Designing a minibinder for a NifU C-terminal domain protein

The target is a NIF system FeS cluster assembly NifU C-terminal domain-containing protein, possibly represented here by a single domain.

Target sequence: MREKVIQVLEQVRPFLQRDGGDVEFVDVDENGVVKVKLRGACGSCPGALYTLKNGIERTLKQHVPEVKEVVRVE

Starting binder, 93 residues: DKLMRKIMRLYRKEKRKVKNVSRKEAYSFLKRIGRKVKKFDSSLKIKAERGEDPNEVFLPIYSKDSYWLLNIIFDGDRPFFFLLMVEKDHKNQ

The predicted pose of the binder on its target:
Amino acid sequence: MREKVIQVLEQVRPFLQRDGGDVEFVDVDENGVVKVKLRGACGSCPGALYTLKNGIERTLKQHVPEVKEVVRVE
Amino acid sequence: DKLMRKIMRLYRKEKRKVKNVSRKEAYSFLKRIGRKVKKFDSSLKIKAERGEDPNEVFLPIYSKDSYWLLNIIFDGDRPFFFLLMVEKDHKNQ
Repeated sequence: MREKVIQVLEQVRPFLQRDGGDVEFVDVDENGVVKVKLRGACGSCPGALYTLKNGIERTLKQHVPEVKEVVRVE
Repeated sequence: DKLMRKIMRLYRKEKRKVKNVSRKEAYSFLKRIGRKVKKFDSSLKIKAERGEDPNEVFLPIYSKDSYWLLNIIFDGDRPFFFLLMVEKDHKNQ
């Protein structure tokens, strides 16, 4: 599970980076809760970043069914 | 590869328009993009969706080799447009 999560997040990063954002893997627990750091250059970082986790979560669940949720840290 | 180039080109073109897209228009905007993407490959599965969060709409695109997600996110009235992609596992190729 951990290795697959990292692989998915690494594929996502270039697409986010082209649009002024980024995602960093922090950890995943045995329950499938994935912790990430989200970065954005967009002017309204808090709102957009909180909502962007939902797109990342949807993408992760598509490829790693064991993922339960993605939570933003920091 | 050919599909990736077409989707990326369309994404960049539509991204220039997104700043003028209201919350009311966002779903229809993604539906129109979905119809254009479907013309690239009729085998694609595409359906515009609203999220649980009222500030977001999605356009998931399922191909044989990859998953694509176009995503409009609102912060107030300000739209942000993102594209994500993940390729399927290569072990069976």

The site is mostly helical, with nonpolar target residues such as F15, L16, L52 and I56 alongside charged R18, D19 and R58. The binder meets it with four strands and its first helix. All structures and binding outcomes here are computed predictions, not laboratory measurements. Each design makes replacements in the parent, the best binder so far.

1. Q: What do F58→P, L83→Y and V86→S do? A: They bring a large predicted loss, with no reliable pose. In the parent, F58 contacts target N54 and R58, L83 meets target F15, and V86 touches target V8, T59 and H63. Proline may disrupt strand 2, and serine offers less nonpolar surface, but the effects cannot be separated.

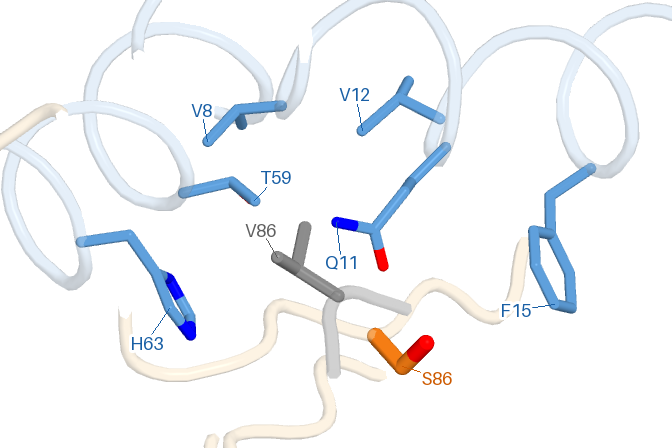
V86→S overlaid on the parent's pose near target V8, T59 and H63, with the old side chain gray, the new orange and target residues blue. Throughout, dashed lines are the polar contacts of just the one model drawn; the description keeps to bonds found in a majority of the models.

2. Q: How do E56→N, Y62→F and F80→Y fare? A: The design ranks worse. N56 lacks glutamate's hydrogen bond to target N54, Y80 exchanges target C42 and A48 for G47, and binder L84 leaves target I56. New packing of F62 against target Q62 and a hydrogen bond from binder D75 to target G47's backbone apparently do not compensate.

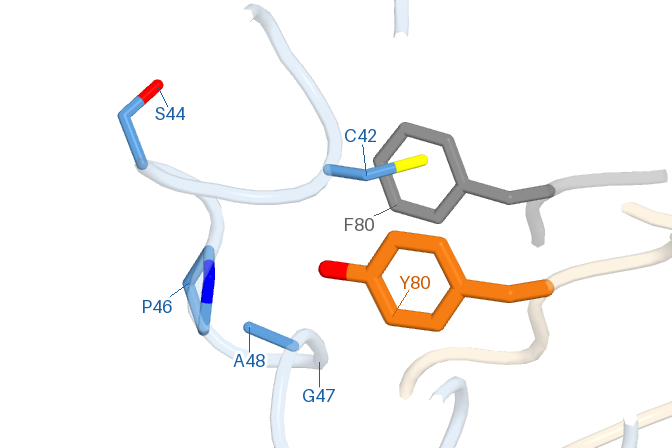
F80→Y with target C42, G47 and A48.

3. Q: What follows from E87→N and K91→L? A: Predicted affinity is essentially unchanged, so the parent stays. N87 keeps the backbone hydrogen bond to target Q11. Loop residue 91, previously without a lasting contact, now meets target Q7, V8 and H63, while binder V86 loses target T59.

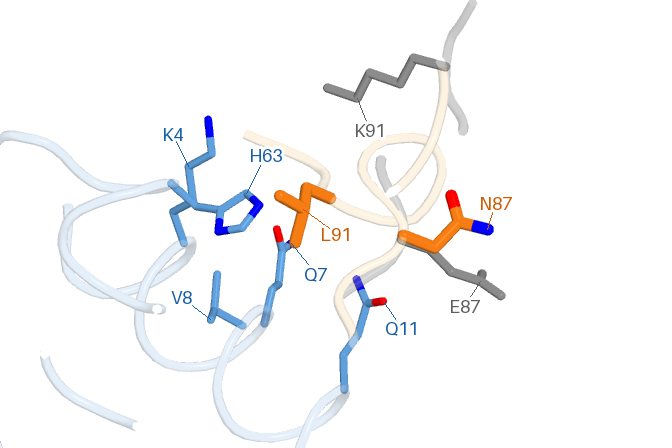
K91→L and E87→N near target Q7, V8, Q11 and H63, with the parent overlaid on the new pose.

4. Q: What happens with E49→H and F82→E? A: The design is far inferior by the score, and its placement is uncertain. Parent E49 forms a salt bridge with target R58, and F82 rests against target D19 and L52. Histidine probably forfeits the bridge, while glutamate would put negative charge beside an aspartate.

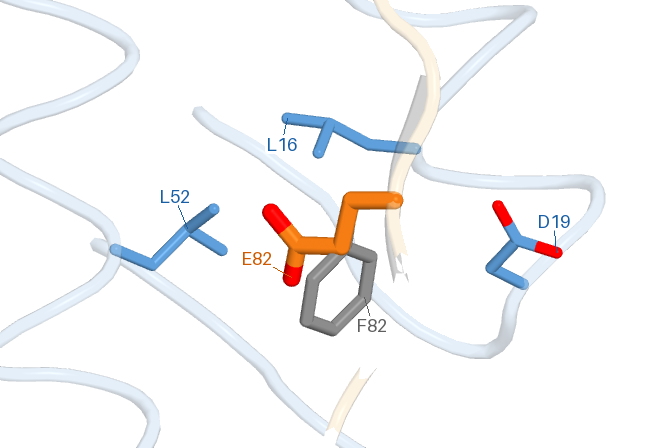
F82→E on the parent's pose, with target L16, D19 and L52.

5. Q: What about E56→T, F58→H and V86→L? A: Predicted affinity decreases sharply, and no dependable pose emerges. Shorter threonine may miss E56's hydrogen bond to target N54, and histidine may cover target N54 and R58 less well. Leucine may fit poorly where valine meets target V8, T59 and H63.

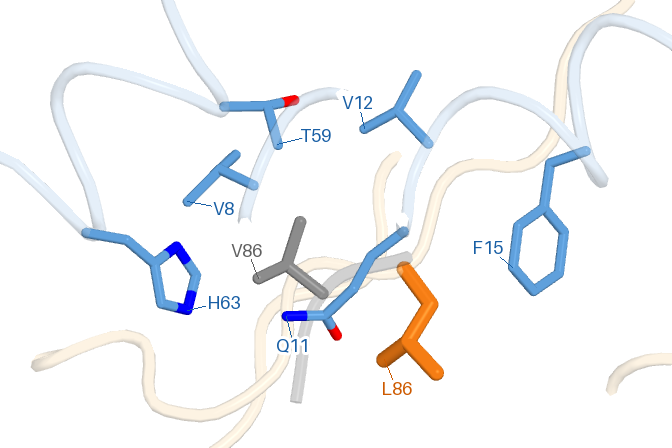
V86→L on the parent's pose, with target V8, T59 and H63.

6. Q: What comes of I73→R and F82→I? A: A predicted gain makes this the new parent. On strand 3, R73 keeps isoleucine's contact with target T51 and also reaches target Y50. On strand 4, I82 keeps target L52 but trades target D19 for T51, plausibly a better neighbour for a nonpolar side chain. Binder N71 gains a hydrogen bond to target T51's backbone, and binder R12 no longer lies near like-charged target R18. Neither replacement can be credited alone.

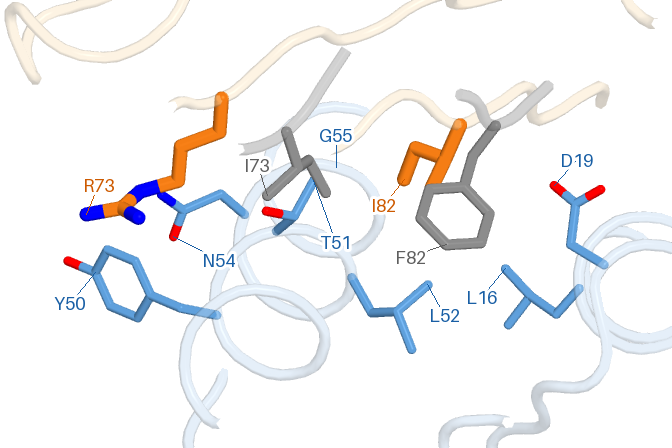
F82→I and I73→R with target D19, Y50, T51 and L52.

7. Q: How do K15→E, E49→N and L69→I compare with this parent? A: They rank far worse, without a trustworthy pose. Parent K15 and E49 form salt bridges with target D19 and R58 respectively, so reversing one charge and removing the other probably breaks both. Isoleucine may also disturb L69's fit against target G55 and R58.

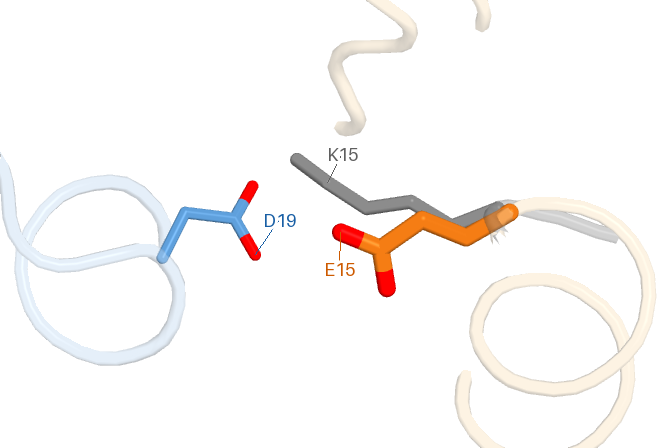
K15→E on the parent's pose, with target D19.

8. Q: What do Y11→F and E87→M change? A: The result is a large predicted loss. Y11 hydrogen-bonds to target D19 and rests against it, whereas F11 holds no consistent contact. M87 retains the backbone hydrogen bond to target Q11, making the missing tyrosine hydroxyl the likelier cause.

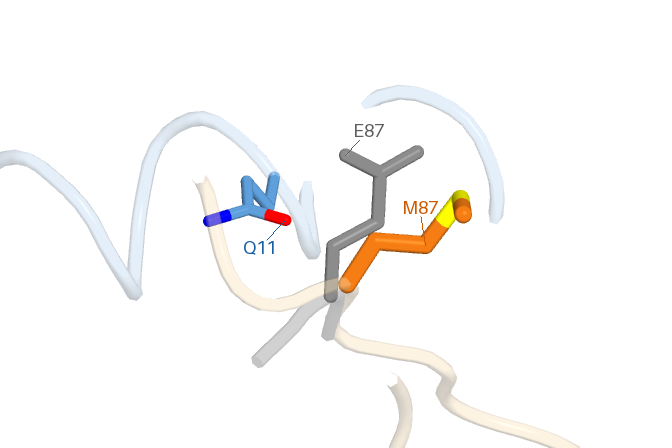
E87→M with target Q11.

9. Q: What is the effect of S66→G, R73→L and I82→G? A: Predicted affinity decreases greatly, leaving the pose unresolved. S66 has no stable target contact, but R73 and I82 together cover target Y50, T51 and L52. Glycine removes the side chain at 82, and two new glycines may loosen the sheet.

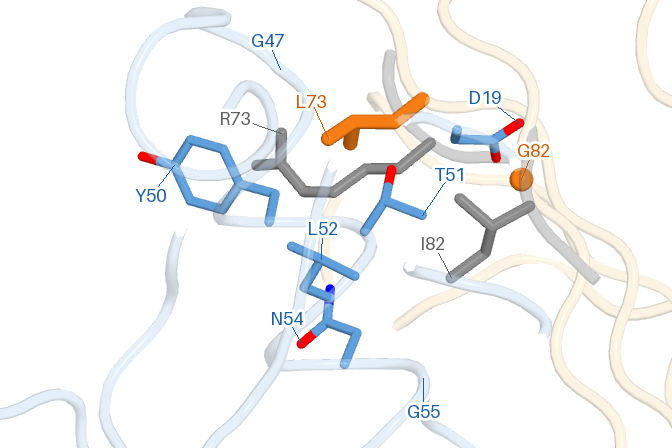
R73→L and I82→G with target Y50, T51 and L52.

10. Q: How does the binder respond to E56→M, F58→I and L84→E? A: It is far inferior by the score and cannot be placed reliably. Parent L84 sits against target V12, L16, G55 and I56, a nonpolar patch where burying a charge should be costly. Methionine also cannot reproduce E56's hydrogen bond to target N54, and isoleucine removes the ring beside target R58.

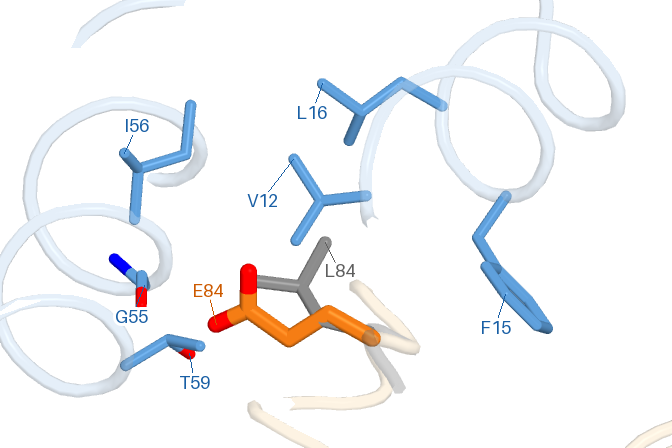
L84→E on the parent's pose, with target V12, L16, G55 and I56.

11. Q: What results from V18→A, R73→L and K91→L? A: The design ranks far worse, with no credible pose. Of these parent residues, only R73 steadily touches the target, at Y50 and T51. Leucine may suit that spot poorly, though it is not tested alone.

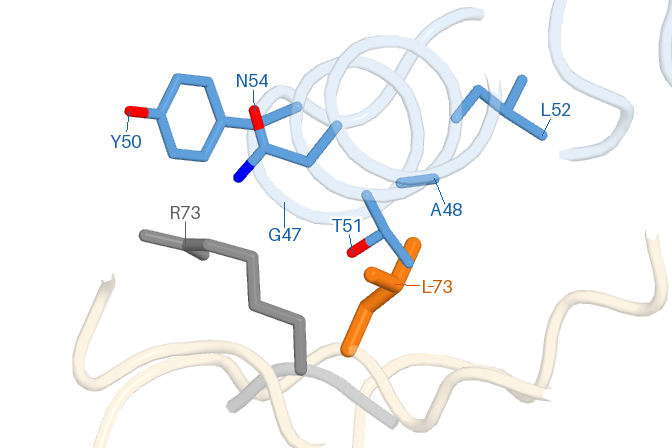
R73→L on the parent's pose, with target Y50 and T51.

12. Q: And Y11→K, F58→M and V86→L? A: A large predicted loss follows, and the pose is uncertain. The design gives up the tyrosine bonded to target D19, the ring against target R58 and the valine beside target V8, T59 and H63. Any of these could matter.

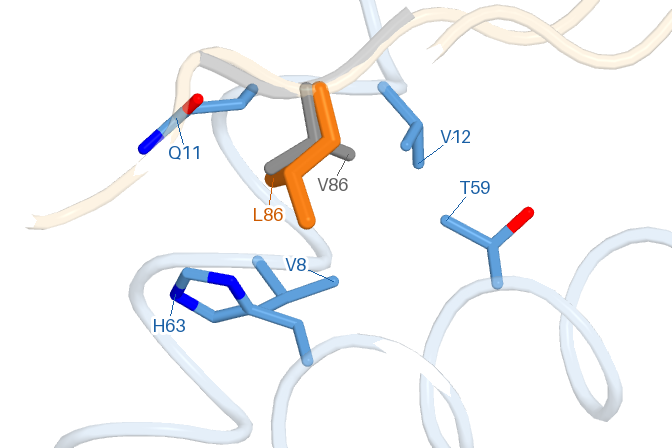
V86→L with target V8, T59 and H63.

13. Q: How do L69→S and F80→Y perform? A: They are inferior by the score. Y80 keeps phenylalanine's contacts with target G47, A48 and T51, but S69 loses target G55 and only grazes target R58. Binder E56 replaces E49 in bridging to that arginine, and binder E56 and N71 lose their hydrogen bonds to target N54 and T51. Losing leucine's bulk seems the likelier cause.

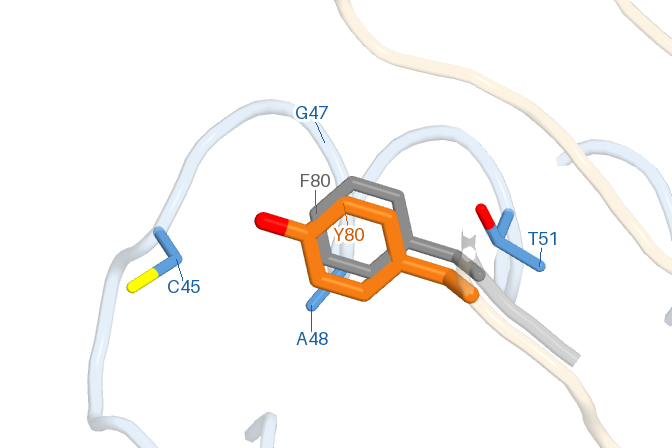
F80→Y with target C45, G47, A48 and T51.

14. Q: What do V18→A, E87→N and K91→L yield? A: Predicted affinity increases, and this becomes the parent. L91 adds contacts with target Q7, V8 and H63, although binder V86 loses target V8 and T59. N87 preserves the backbone bond to target Q11, and residue 18 still makes no steady contact. The replacements at 87 and 91 are neutral in design 3, so A18 or the different parent may matter; the contacts do not settle which.

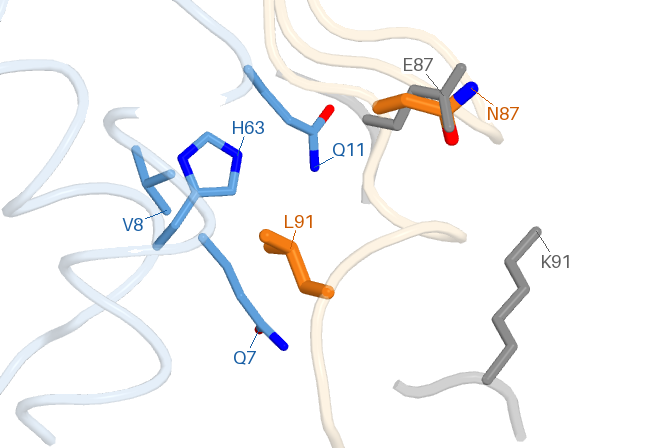
K91→L and E87→N near target Q7, V8, Q11 and H63, with the parent overlaid on the new pose.

15. Q: Where do P60→D and H90→K lead? A: The design is superior by the score and is carried forward. Proline only brushes target R58, whereas D60 forms a salt bridge with it. Removing proline may also regularize strand 2, where binder Y62 now hydrogen-bonds to target Q62. Binder K88 gains target H63, though binder K47 approaches like-charged target R58. Residue 90 still only skims target Q7 and Q11, so D60 is the more plausible contributor.

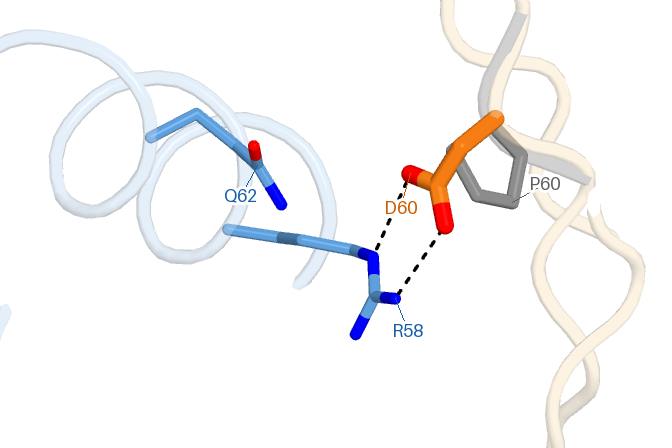
P60→D with target R58 and Q62.

16. Q: What happens with S42→P and D65→K? A: The design ranks about the same, and the parent stays. Neither loop position holds a target contact before or after, which probably explains the tie.

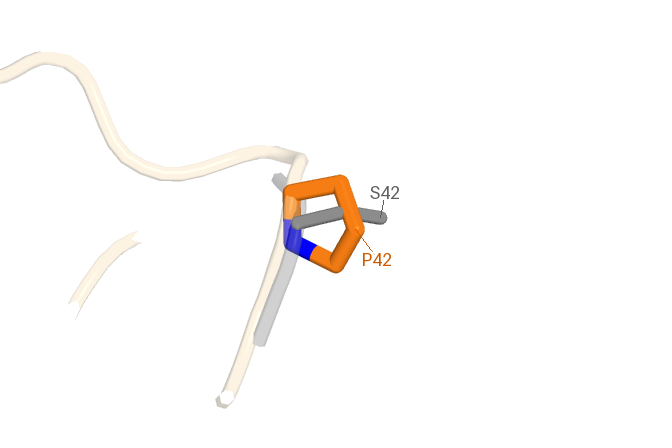
S42→P, with no target residue near enough to draw.

Design 15 is the overall best and ranks far better than the start, with a confidently predicted interface. It carries V18→A, P60→D, I73→R, F82→I, E87→N, H90→K and K91→L.

Final sequence: DKLMRKIMRLYRKEKRKAKNVSRKEAYSFLKRIGRKVKKFDSSLKIKAERGEDPNEVFLDIYSKDSYWLLNIRFDGDRPFFILLMVNKDKLNQ

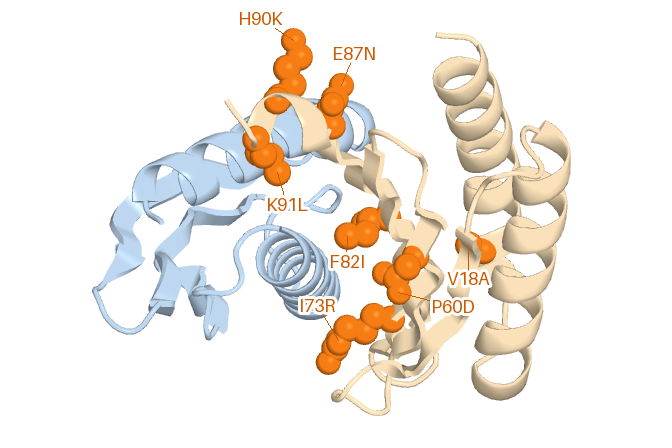
The final complex, with the target pale blue, the binder pale orange and side chains that differ from the start as orange spheres.

The predictions favor a nonpolar centre: binder L69, F80, I82 and L84 cover the target helix from G47 to R58, with L84 also reaching target V12 and L16. Binder M4, M8, L83 and M85 gather around target F15, while binder Y67, V86 and L91 meet target H63. The long side chain of binder R73 spans target Y50 and T51.

Around this centre, they favor complementary polar groups: binder Y11 and K15 for target D19, acidic E49 and D60 for target R58, and E56 for target N54. Binder position 87 keeps its backbone bond with every side chain tried.

Because the replacements come in groups, what to avoid is inferred. The predictions disfavor designs with acids at binder positions 15, 82 or 84, new proline or glycine in the strands, leucine at 73 or 86, serine at 69, or loss of the tyrosine at 11.